Designing a minibinder against a Thalassomonas acetyltransferase

How do you get a small protein to hold on to a surface that is partly oily and partly charged? Our site, on a GNAT family N-acetyltransferase from Thalassomonas, sets valines, a leucine and phenylalanines among acidic loops, a lysine and several small polar side chains. Covering the nonpolar groups frees them from water, but covering the polar ones has a cost unless they find new partners.

Here is the target: MIITESSRLVLRVVKLDDAPLMLTLMNEPAYLENIGDKQIRTLDDAGHYLKSGPLAMQQELGFSLYCIERKDTGQAIGLSGLIKRPGVEHPEVGYAILTEHCRQGFGLESVEAVIKHAREQLNLPVLQAITSVDNSASVNLLKRLAFNFQGLITLPGSDEEINLFERKLA

And here is the starting binder, a helical protein of 72 residues: MSEEEARDAAEVLEMALGAYGSKRRKGKSPEEALAAAFKFIDDMYADNPEMRERTKRVFKLIAELYEELRSQ

A model of the two together, with the target as the first chain:
């Protein structure tokens, strides 16, 4: 099911056939450093993640992380969408793109499409985002997307301070 | 305009202090933490050498104060 599009990308609901993508993406050095280790080691782990994570969230909340496909090749290249997690009051934007597809503006483009969808279809009043404290690339991207820095927070179960950003959509 | 630049610099300094503190809490030296904060400031002001150097100068003073208070 297609959720939204951009000029170069289709964002769709994830499916179990995305398990190989999850396994590759969530074990890339950049993912592990910037997002964390979800302990996805096998295709079975990836399938379970898809069922209990993004598919369950979509069914429960009507939004989730979506698979990004390139229109020119049909390739699935990553995830972009919305997350609701403990410790973050409003739905948060998140994205992760396979390293070989990075630095082509797809991250920014996908999150722009997600924000438009959140405002126009989901009628969400506020979005948030988090970054690690030294992730200047994500900070720059969020500032370009008109998110405002709110300060440092810690999430439940972690001592690590992270940046919190917020954008009002109305 | 200068008020907007000042607010932006204050945000950059606050985020840079977060990066500095993160390194220090992980046991890195003040020199290593300063390098991380400077890299962040370099990235945030890549297109603005004047603000980059001014912000780094101010941040160094903040880091010195941080180390004084931490040692007390």
């Amino acid at each position: 099911m297609i959720i939204t599009e951009s000029s170069r990308l289709v964002l769709r609901v994830v499916k179990l056939d995305d398990a190989p993508l999850m396994l590759t993406l969530m074990n890339e050095p950049a993912y592990l450093e910037n997002i964390g280790d979800k302990q996805i080691r096998t295709l079975d782990d990836a399938g379970h993640y898809l069922k209990s994570g993004p598919l369950a969230m979509q069914q429960e909340l009507g939004f989730s992380l979506y698979c990004i496909e390139r229109k020119d090749t049909g390739q699935a290249i990553g995830l972009s969408g919305l997350i609701k997690r403990p410790g973050v009051e409003h739905p948060e934007v998140g994205y992760a793109i396979l390293t070989e597809h990075c630095r082509q503006g797809f991250g920014l483009e996908s999150v722009e499409a997600v924000i438009k969808h959140a405002r126009e279809q989901l009628n969400l009043p506020v979005l948030q985002a988090i970054t690690s404290v030294d992730n200047s690339a994500s900070v720059n991207l969020l500032k370009r997307l008109a998110f405002n820095f709110q300060g440092l927070i810690t999430l439940p179960g972690s001592d690590e301070e992270i940046n919190l950003f917020e954008r009002k959509l109305a | 305009m200068s008020e907007e630049e000042a607010r932006d610099a204050a945000e950059v300094l606050e985020m840079a202090l977060g990066a500095y503190g993160s390194k220090r809490r992980k046991g890195k030296s003040p020199e290593e933490a300063l390098a991380a904060a400077f890299k962040f400031i370099d990235d945030m002001y890549a297109d603005n050498p004047e603000m980059r150097e001014r912000t780094k100068r101010v941040f160094k003073l903040i880091a010195e104060l941080y180390e004084e208070l931490r040692s007390q």

Every structure and every effect on binding you will meet comes from a prediction model, and none from a laboratory measurement. A script chooses the mutations, and each mutant is built on the best design so far and compared with it.

At the outset, the binder's first helix runs past the target's Lys143, Phe149 and Val139 toward Glu161, while its second helix lies against the target helix bearing Ser136 and Asn140. All our mutations are in the binder, and any residue numbered above 72 belongs to the target.

1. We begin with G18A, in the binder's first helix, where glycine only grazes the target's Val133 and Leu152. Predicted affinity stays about the same, so we keep the starting design. The new methyl group does rest against both target residues. There seems to be room for it, but such a small addition of nonpolar surface apparently gains little.

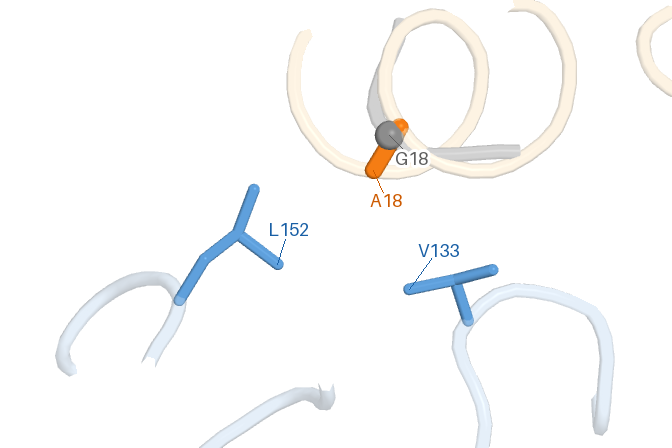
G18A beside the target's Val133 and Leu152, with the old side chain in gray, the new one in orange and target residues in blue. The close-ups each come from a single predicted structure, whose polar contacts are dashed; some don't hold up in repeat predictions, and the text doesn't count them.

2. Now take M15K+K26P+F40Y. In the first helix, Met15 lies against the target's Val139 and Phe149, and Lys26 just brushes Glu160; in the second, Phe40 covers Ser136 and Val139. Together these mutations make predicted binding much weaker, and the model cannot place the binder with any confidence. A charge on a nonpolar patch, a proline in a helix and an extra hydroxyl at the interface could each do harm, and we cannot separate them here.

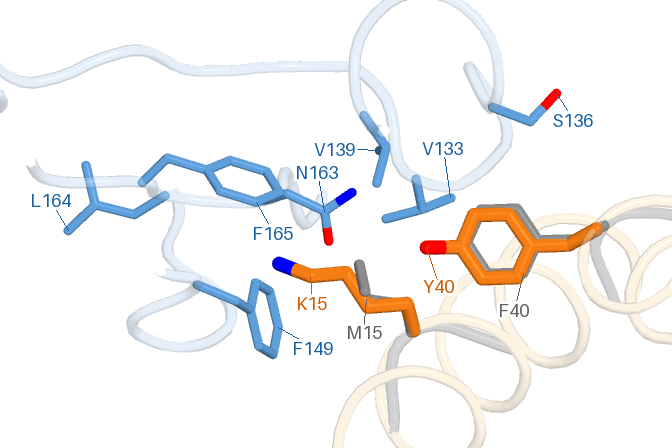
M15K and F40Y, laid onto the earlier design's pose, near target residues including Val139, Phe149 and Phe165.

3. D43W changes an aspartate in the binder's second helix that sits against the target's Ser136 and hydrogen-bonds to it. Computationally, this mutant compares very unfavorably with the best design so far, and no reliable complex emerges. Tryptophan cannot accept a hydrogen bond as a carboxylate does, so my guess is that we have deprived the serine of a close polar partner. The bulky ring may add to the trouble.

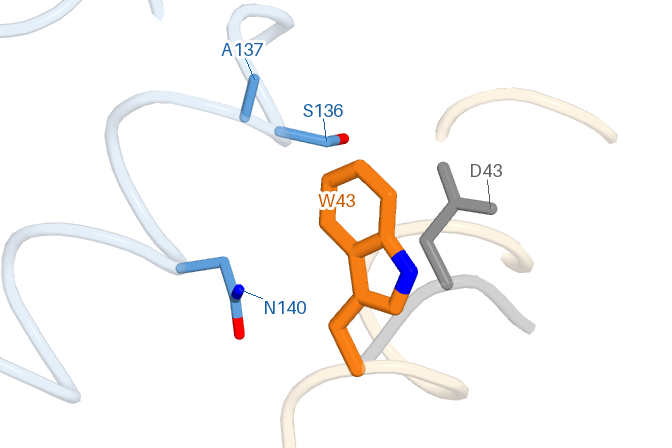
D43W with the target's Ser136, Ala137 and Asn140.

4. With M15F, we put an aromatic ring in place of the methionine that touches the target's Val139 and Phe149. Predicted affinity drops sharply, and the binder's position becomes uncertain. Notice that both side chains are hydrophobic. The likely difference is shape, since methionine can bend to follow a surface and a rigid ring cannot.

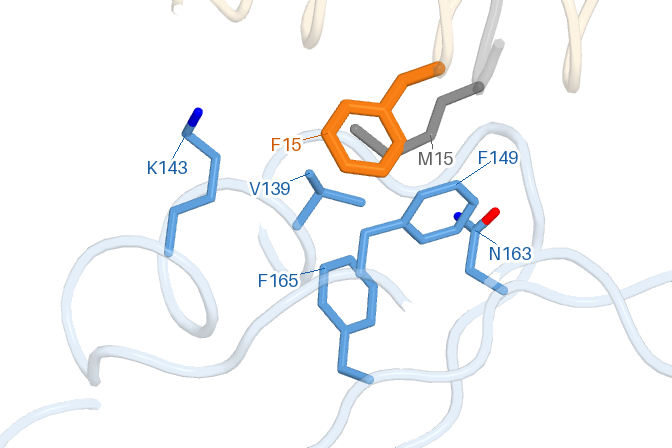
M15F among the target's Val139, Lys143, Phe149, Asn163 and Phe165.

5. Next is A19E, at a first-helix alanine that makes only glancing contact with the target's Val133 and Asp134. The mutation makes binding weaker in the model. The glutamate now lies against Asp134, and the binder's Met15 picks up a contact with Phe165. Putting one carboxylate beside another probably costs more than the added contact returns.

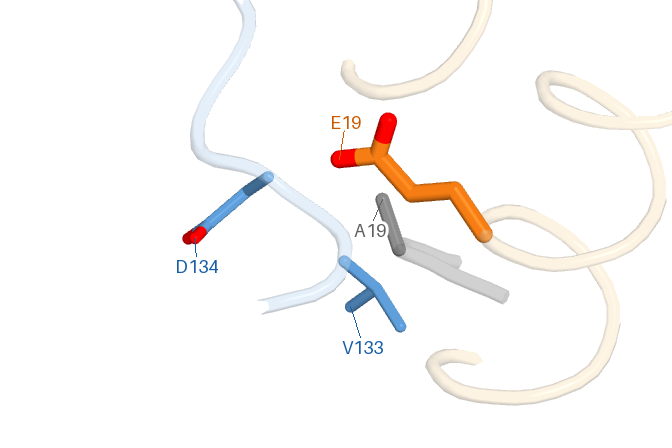
A19E next to the target's Val133 and Asp134.

6. M15G+A19K+F40N alters the methionine on the target's Val139 and Phe149, the alanine near Val133 and Asp134, and the phenylalanine over Ser136 and Val139. In the calculation, this mutant fares far worse than the best design so far and has no trustworthy binding mode. Removing both large hydrophobic side chains from around Val139 is a plausible cause. Whether lysine alone would suit position 19, beside an aspartate, remains unanswered.

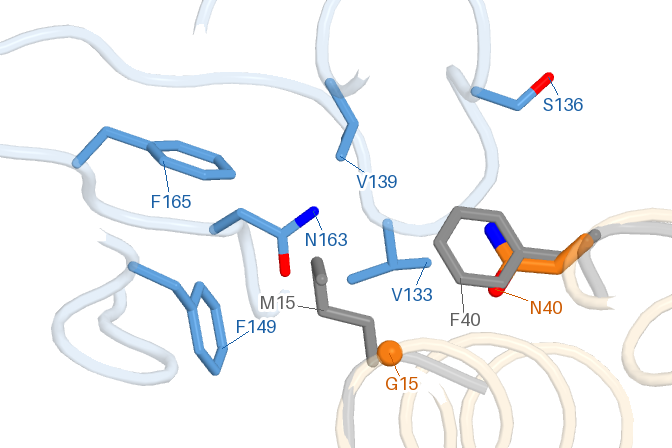
M15G and F40N, laid onto the earlier design's pose, with target residues including Ser136, Val139 and Phe149.

7. D43L returns us to the binder's aspartate that hydrogen-bonds to the target's Ser136. Predicted affinity falls steeply, and the model finds no convincing way to seat the binder. Leucine is much nearer to aspartate in size than tryptophan is, so bulk alone is a poor explanation. What both replacements lack is the carboxylate, which suggests that this polar contact helps hold the second helix in place.

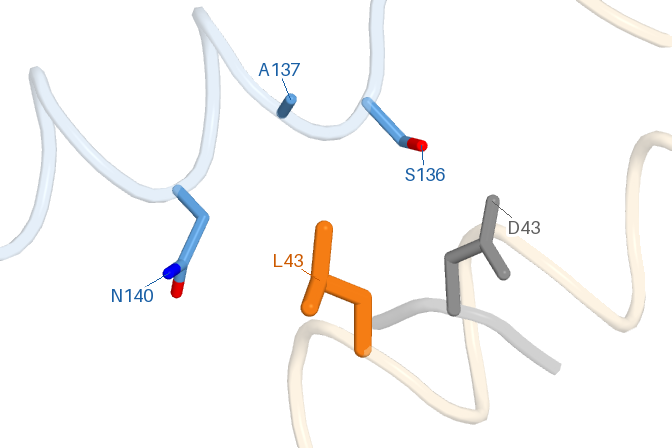
D43L with the target's Ser136, Ala137 and Asn140.

8. Consider E11Y. This first-helix glutamate forms a salt bridge with the target's Lys143 and also leans on Phe149. The mutation makes predicted binding weaker. Tyrosine touches Lys143, but the charge pairing and the Phe149 contact are gone, and the binder's Met44 also loses touch with the lysine. Elsewhere, the binder's Met15 reaches Phe165 and its Ser22 hydrogen-bonds to Glu161. Those gains apparently fail to repay the disturbance around Lys143 and Phe149.

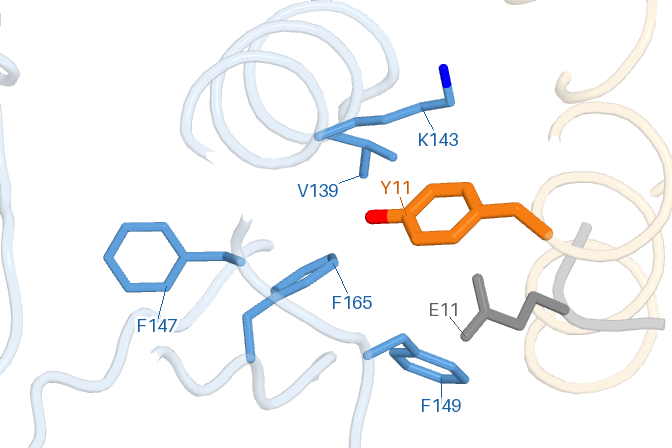
E11Y near target residues including Lys143, Phe147 and Phe149.

9. One helical turn along, E14I replaces another glutamate resting on the target's Phe149. Computationally, this mutant binds more favorably, and it becomes the best design so far. Isoleucine keeps the Phe149 contact, and the binder's Arg25 settles against Glu161, its salt-bridge partner. The old glutamate had no charged partner on the target, so a hydrocarbon side chain is probably just a better neighbor for that aromatic ring.

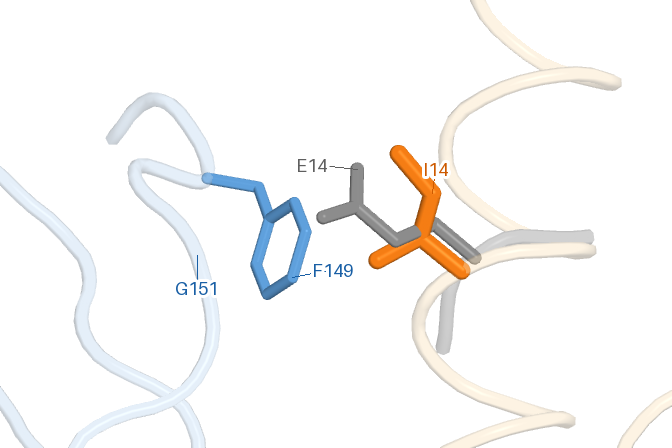
E14I beside the target's Phe149 and Gly151.

10. With Ile14 on board, we try G18F at the glycine that skims the target's Val133 and Leu152. Predicted affinity goes down. The ring touches both of those residues and Phe149 too, but the binder's Met15 loses a contact with Asn163, and its Arg25 no longer lies as snugly against Glu161. Since alanine was tolerated, I suspect the space is small and the larger group nudges its neighbors out of position.

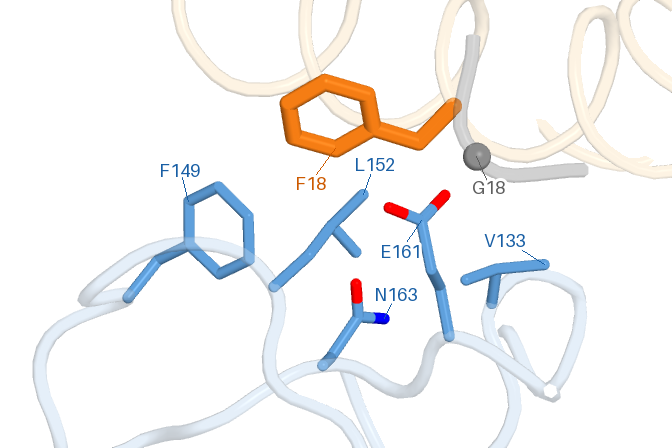
G18F among the target's Val133, Phe149, Leu152, Glu161 and Asn163.

11. M44H takes us to the binder's second helix, where methionine stretches across the target's Ser136, Val139, Asn140 and Lys143. The mutation makes modelled binding far weaker, leaving no dependable structure of the complex to inspect. A stiff, polar imidazole may be badly matched to a spot that includes the nonpolar Val139.

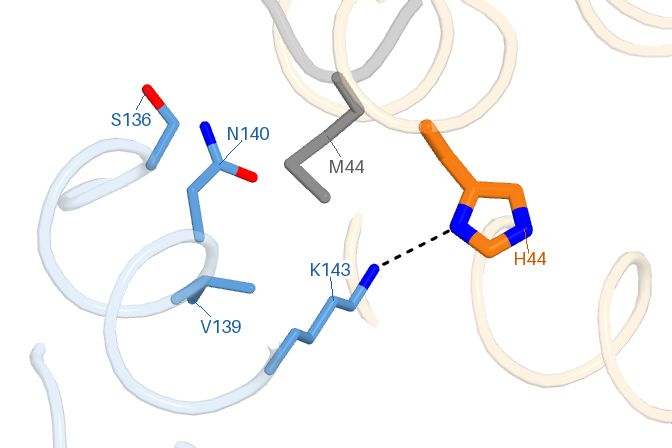
M44H with the target's Ser136, Val139, Asn140 and Lys143.

12. M44L replaces that same methionine, with its contacts to the target's Ser136, Val139, Asn140 and Lys143. In the prediction, this mutant compares favorably and takes over as the best design so far, carrying Ile14 and Leu44. Leucine touches only Ser136 and Val139, and the binder's Arg25 loosens against Glu161, yet a backbone hydrogen bond appears between the binder's Asp43 and the target's Asn140. A compact aliphatic group may cover the valine while letting the helices settle together. Taken with the histidine result, this points to nonpolar character mattering more than reach.

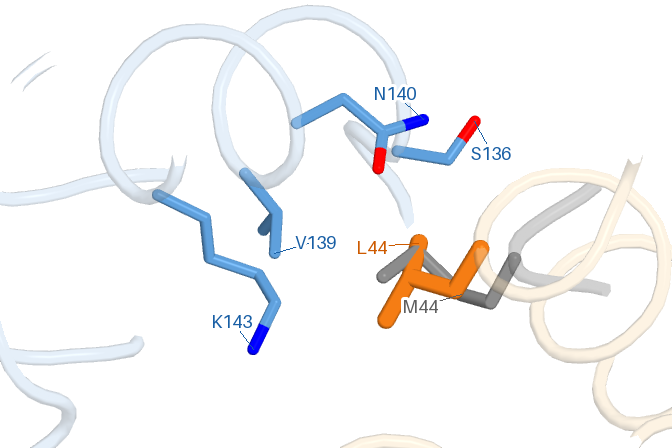
M44L with the target's Ser136, Val139, Asn140 and Lys143.

13. We revisit G18A in this new setting, where the binder's glycine lightly touches the target's Val133, Leu152 and Glu161. Predicted affinity is essentially unchanged, and the mutation is not kept. Alanine again meets Val133 and Leu152, while the binder's Phe40 gives up a contact with Asp134. The methyl group seems to fit without adding much.

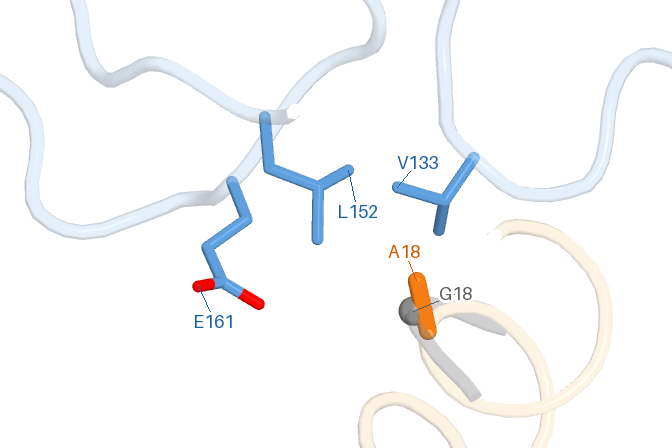
G18A with the target's Val133, Leu152 and Glu161.

14. What about M15L? The binder's methionine currently touches the target's Val139, Phe149 and Asn163. The mutation makes predicted binding much weaker. Leucine keeps Val139 and Phe149 and trades Asn163 for Phe165, while the binder's Glu11 regains its Lys143 salt bridge, which had lapsed, and hydrogen-bonds to the backbone of Phe149. These contacts do not explain so large a loss. Since phenylalanine also did badly, I infer that the position needs methionine's slender, unbranched chain. The very swap that helped at position 44 does harm here.

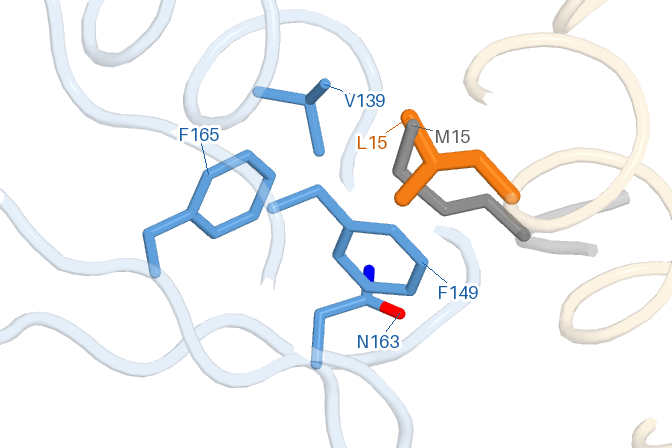
M15L among the target's Val139, Phe149, Asn163 and Phe165.

15. In E11N+R25L+F40W, we change the binder's glutamate on the target's Phe149, its arginine paired with Glu161, and its phenylalanine over Asp134, Ser136 and Val139. Computationally, the mutant binds far less favorably than the best design so far. Asn11 still touches Phe149, but Leu25 has no lasting contact with the target. Trp40 hydrogen-bonds to the backbone of Val133 and spreads over that residue, Asn135, Ser136 and Val139. The binder's Lys23 also pairs with Asp134, while its Leu44 comes away from Ser136. The lost arginine or crowding by tryptophan could be responsible, but we cannot single out any one mutation.

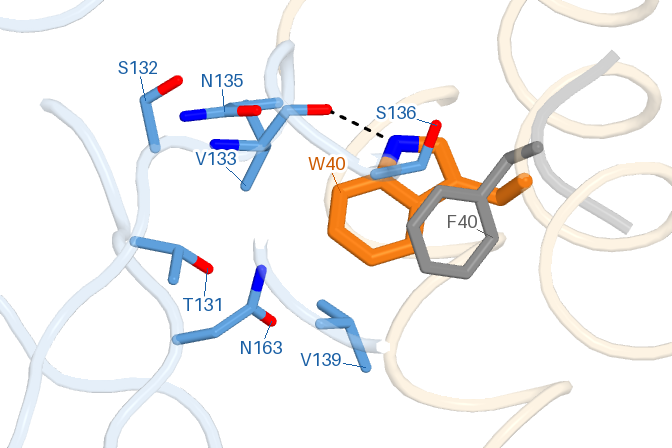
F40W near target residues including Val133, Asn135, Ser136 and Val139.

16. R25Y changes only the first-helix arginine that forms a salt bridge with the target's Glu161. Predicted affinity decreases. The tyrosine hydrogen-bonds to the target's Asp159 instead. Beside such an acidic loop, a neutral hydroxyl is probably a poor exchange for a positive charge.

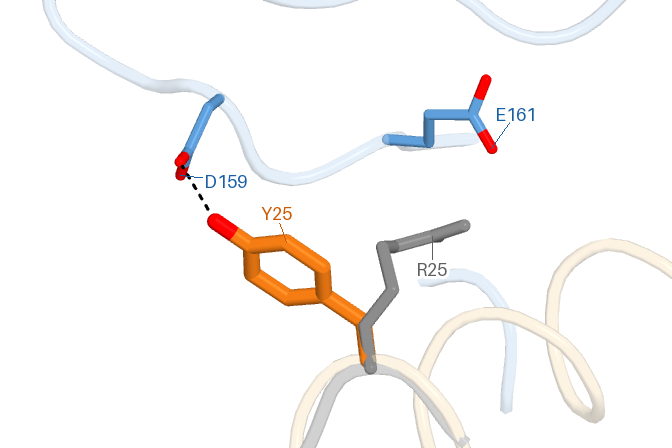
R25Y with the target's Asp159 and Glu161.

17. S22D concerns a first-helix serine that has only a slight contact with the target's Val133. The mutation makes little difference to predicted binding, so we keep the serine. Aspartate rests against Val133, but it also brings its negative charge close to Asp134 and Glu160. Perhaps the closer contact and the repulsion roughly cancel.

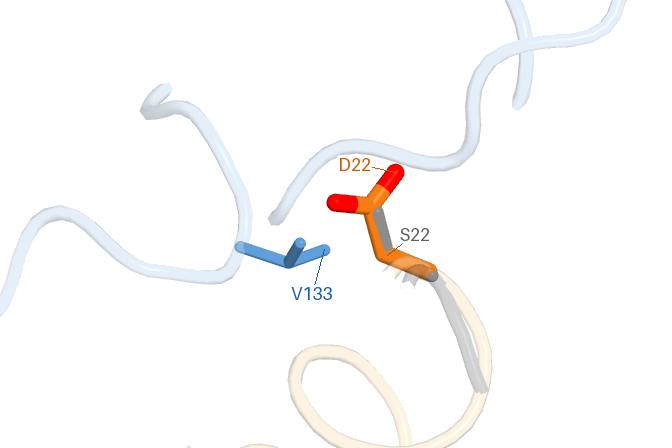
S22D beside the target's Val133.

18. Now take G18A+S22R+R57A. The binder's Gly18 grazes the target's Val133, Leu152 and Glu161, its Ser22 brushes Val133, and its Arg57, in the third helix, has no persistent target contact. Computationally, this mutant binds more favorably and becomes the best design so far. Arg22 lies along Val133 and forms salt bridges with Asp134 and Glu160. Ala18 meets Val133 and Leu152, the binder's Ala19 closes on Val133, and Ala57 stays out of the interface, while Arg25 loses its bridge to Glu161. Arg22 is the tempting explanation, because G18A alone was neutral and arginine complements these acids. Still, S22R is never tested alone, so the credit belongs to the combination.

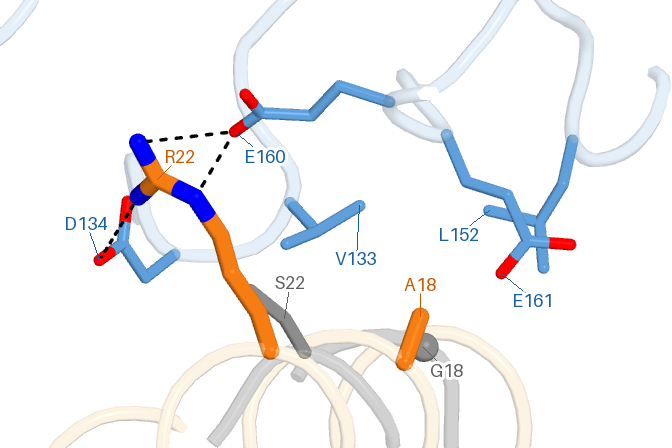
G18A and S22R with the target's Val133, Asp134, Leu152, Glu160 and Glu161.

That gives us the best design overall, E14I+G18A+S22R+M44L+R57A. It is predicted to bind far better than the starting design, and the model is confident about its interface.

Here is its sequence: MSEEEARDAAEVLIMALAAYGRKRRKGKSPEEALAAAFKFIDDLYADNPEMRERTKAVFKLIAELYEELRSQ

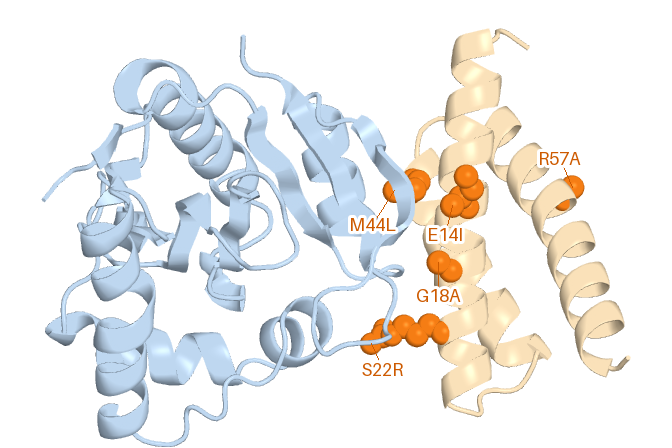
The final complex, with the target in pale blue, the binder in pale orange and the side chains that differ from the start as orange spheres.

So what does this target want? The predictions favor a closely fitted nonpolar center. Binder position 15 prefers methionine, lying across the target's Val139, Phe149, Asn163 and Phe165. Isoleucine suits position 14 against Phe149, and leucine suits position 44 against Ser136 and Val139. The binder's Phe40 completes the cover over Val139, although it is only ever changed alongside other residues, so its own importance is less certain. Position 18 should stay small, as glycine or alanine.

Around that center, the predictions favor matched polar groups. Keep aspartate at binder position 43 for the target's Ser136, and prefer glutamate to tyrosine at 11. The binder's Asp8 pairs with Lys143 in both the starting and final designs, though it is never varied. Toward the target's acidic loops, positive charge looks useful: arginine does better than tyrosine at 25, and in the final design it is Arg22 that pairs with Asp134 and Glu160.

The changes the predictions discourage are leucine or phenylalanine at 15, a large ring at 18, glutamate at 19, hydrophobic replacements at 43 and histidine at 44. Throughout, they reward a side chain whose shape and charge match its neighbors, and touching more of the target is no guarantee of that.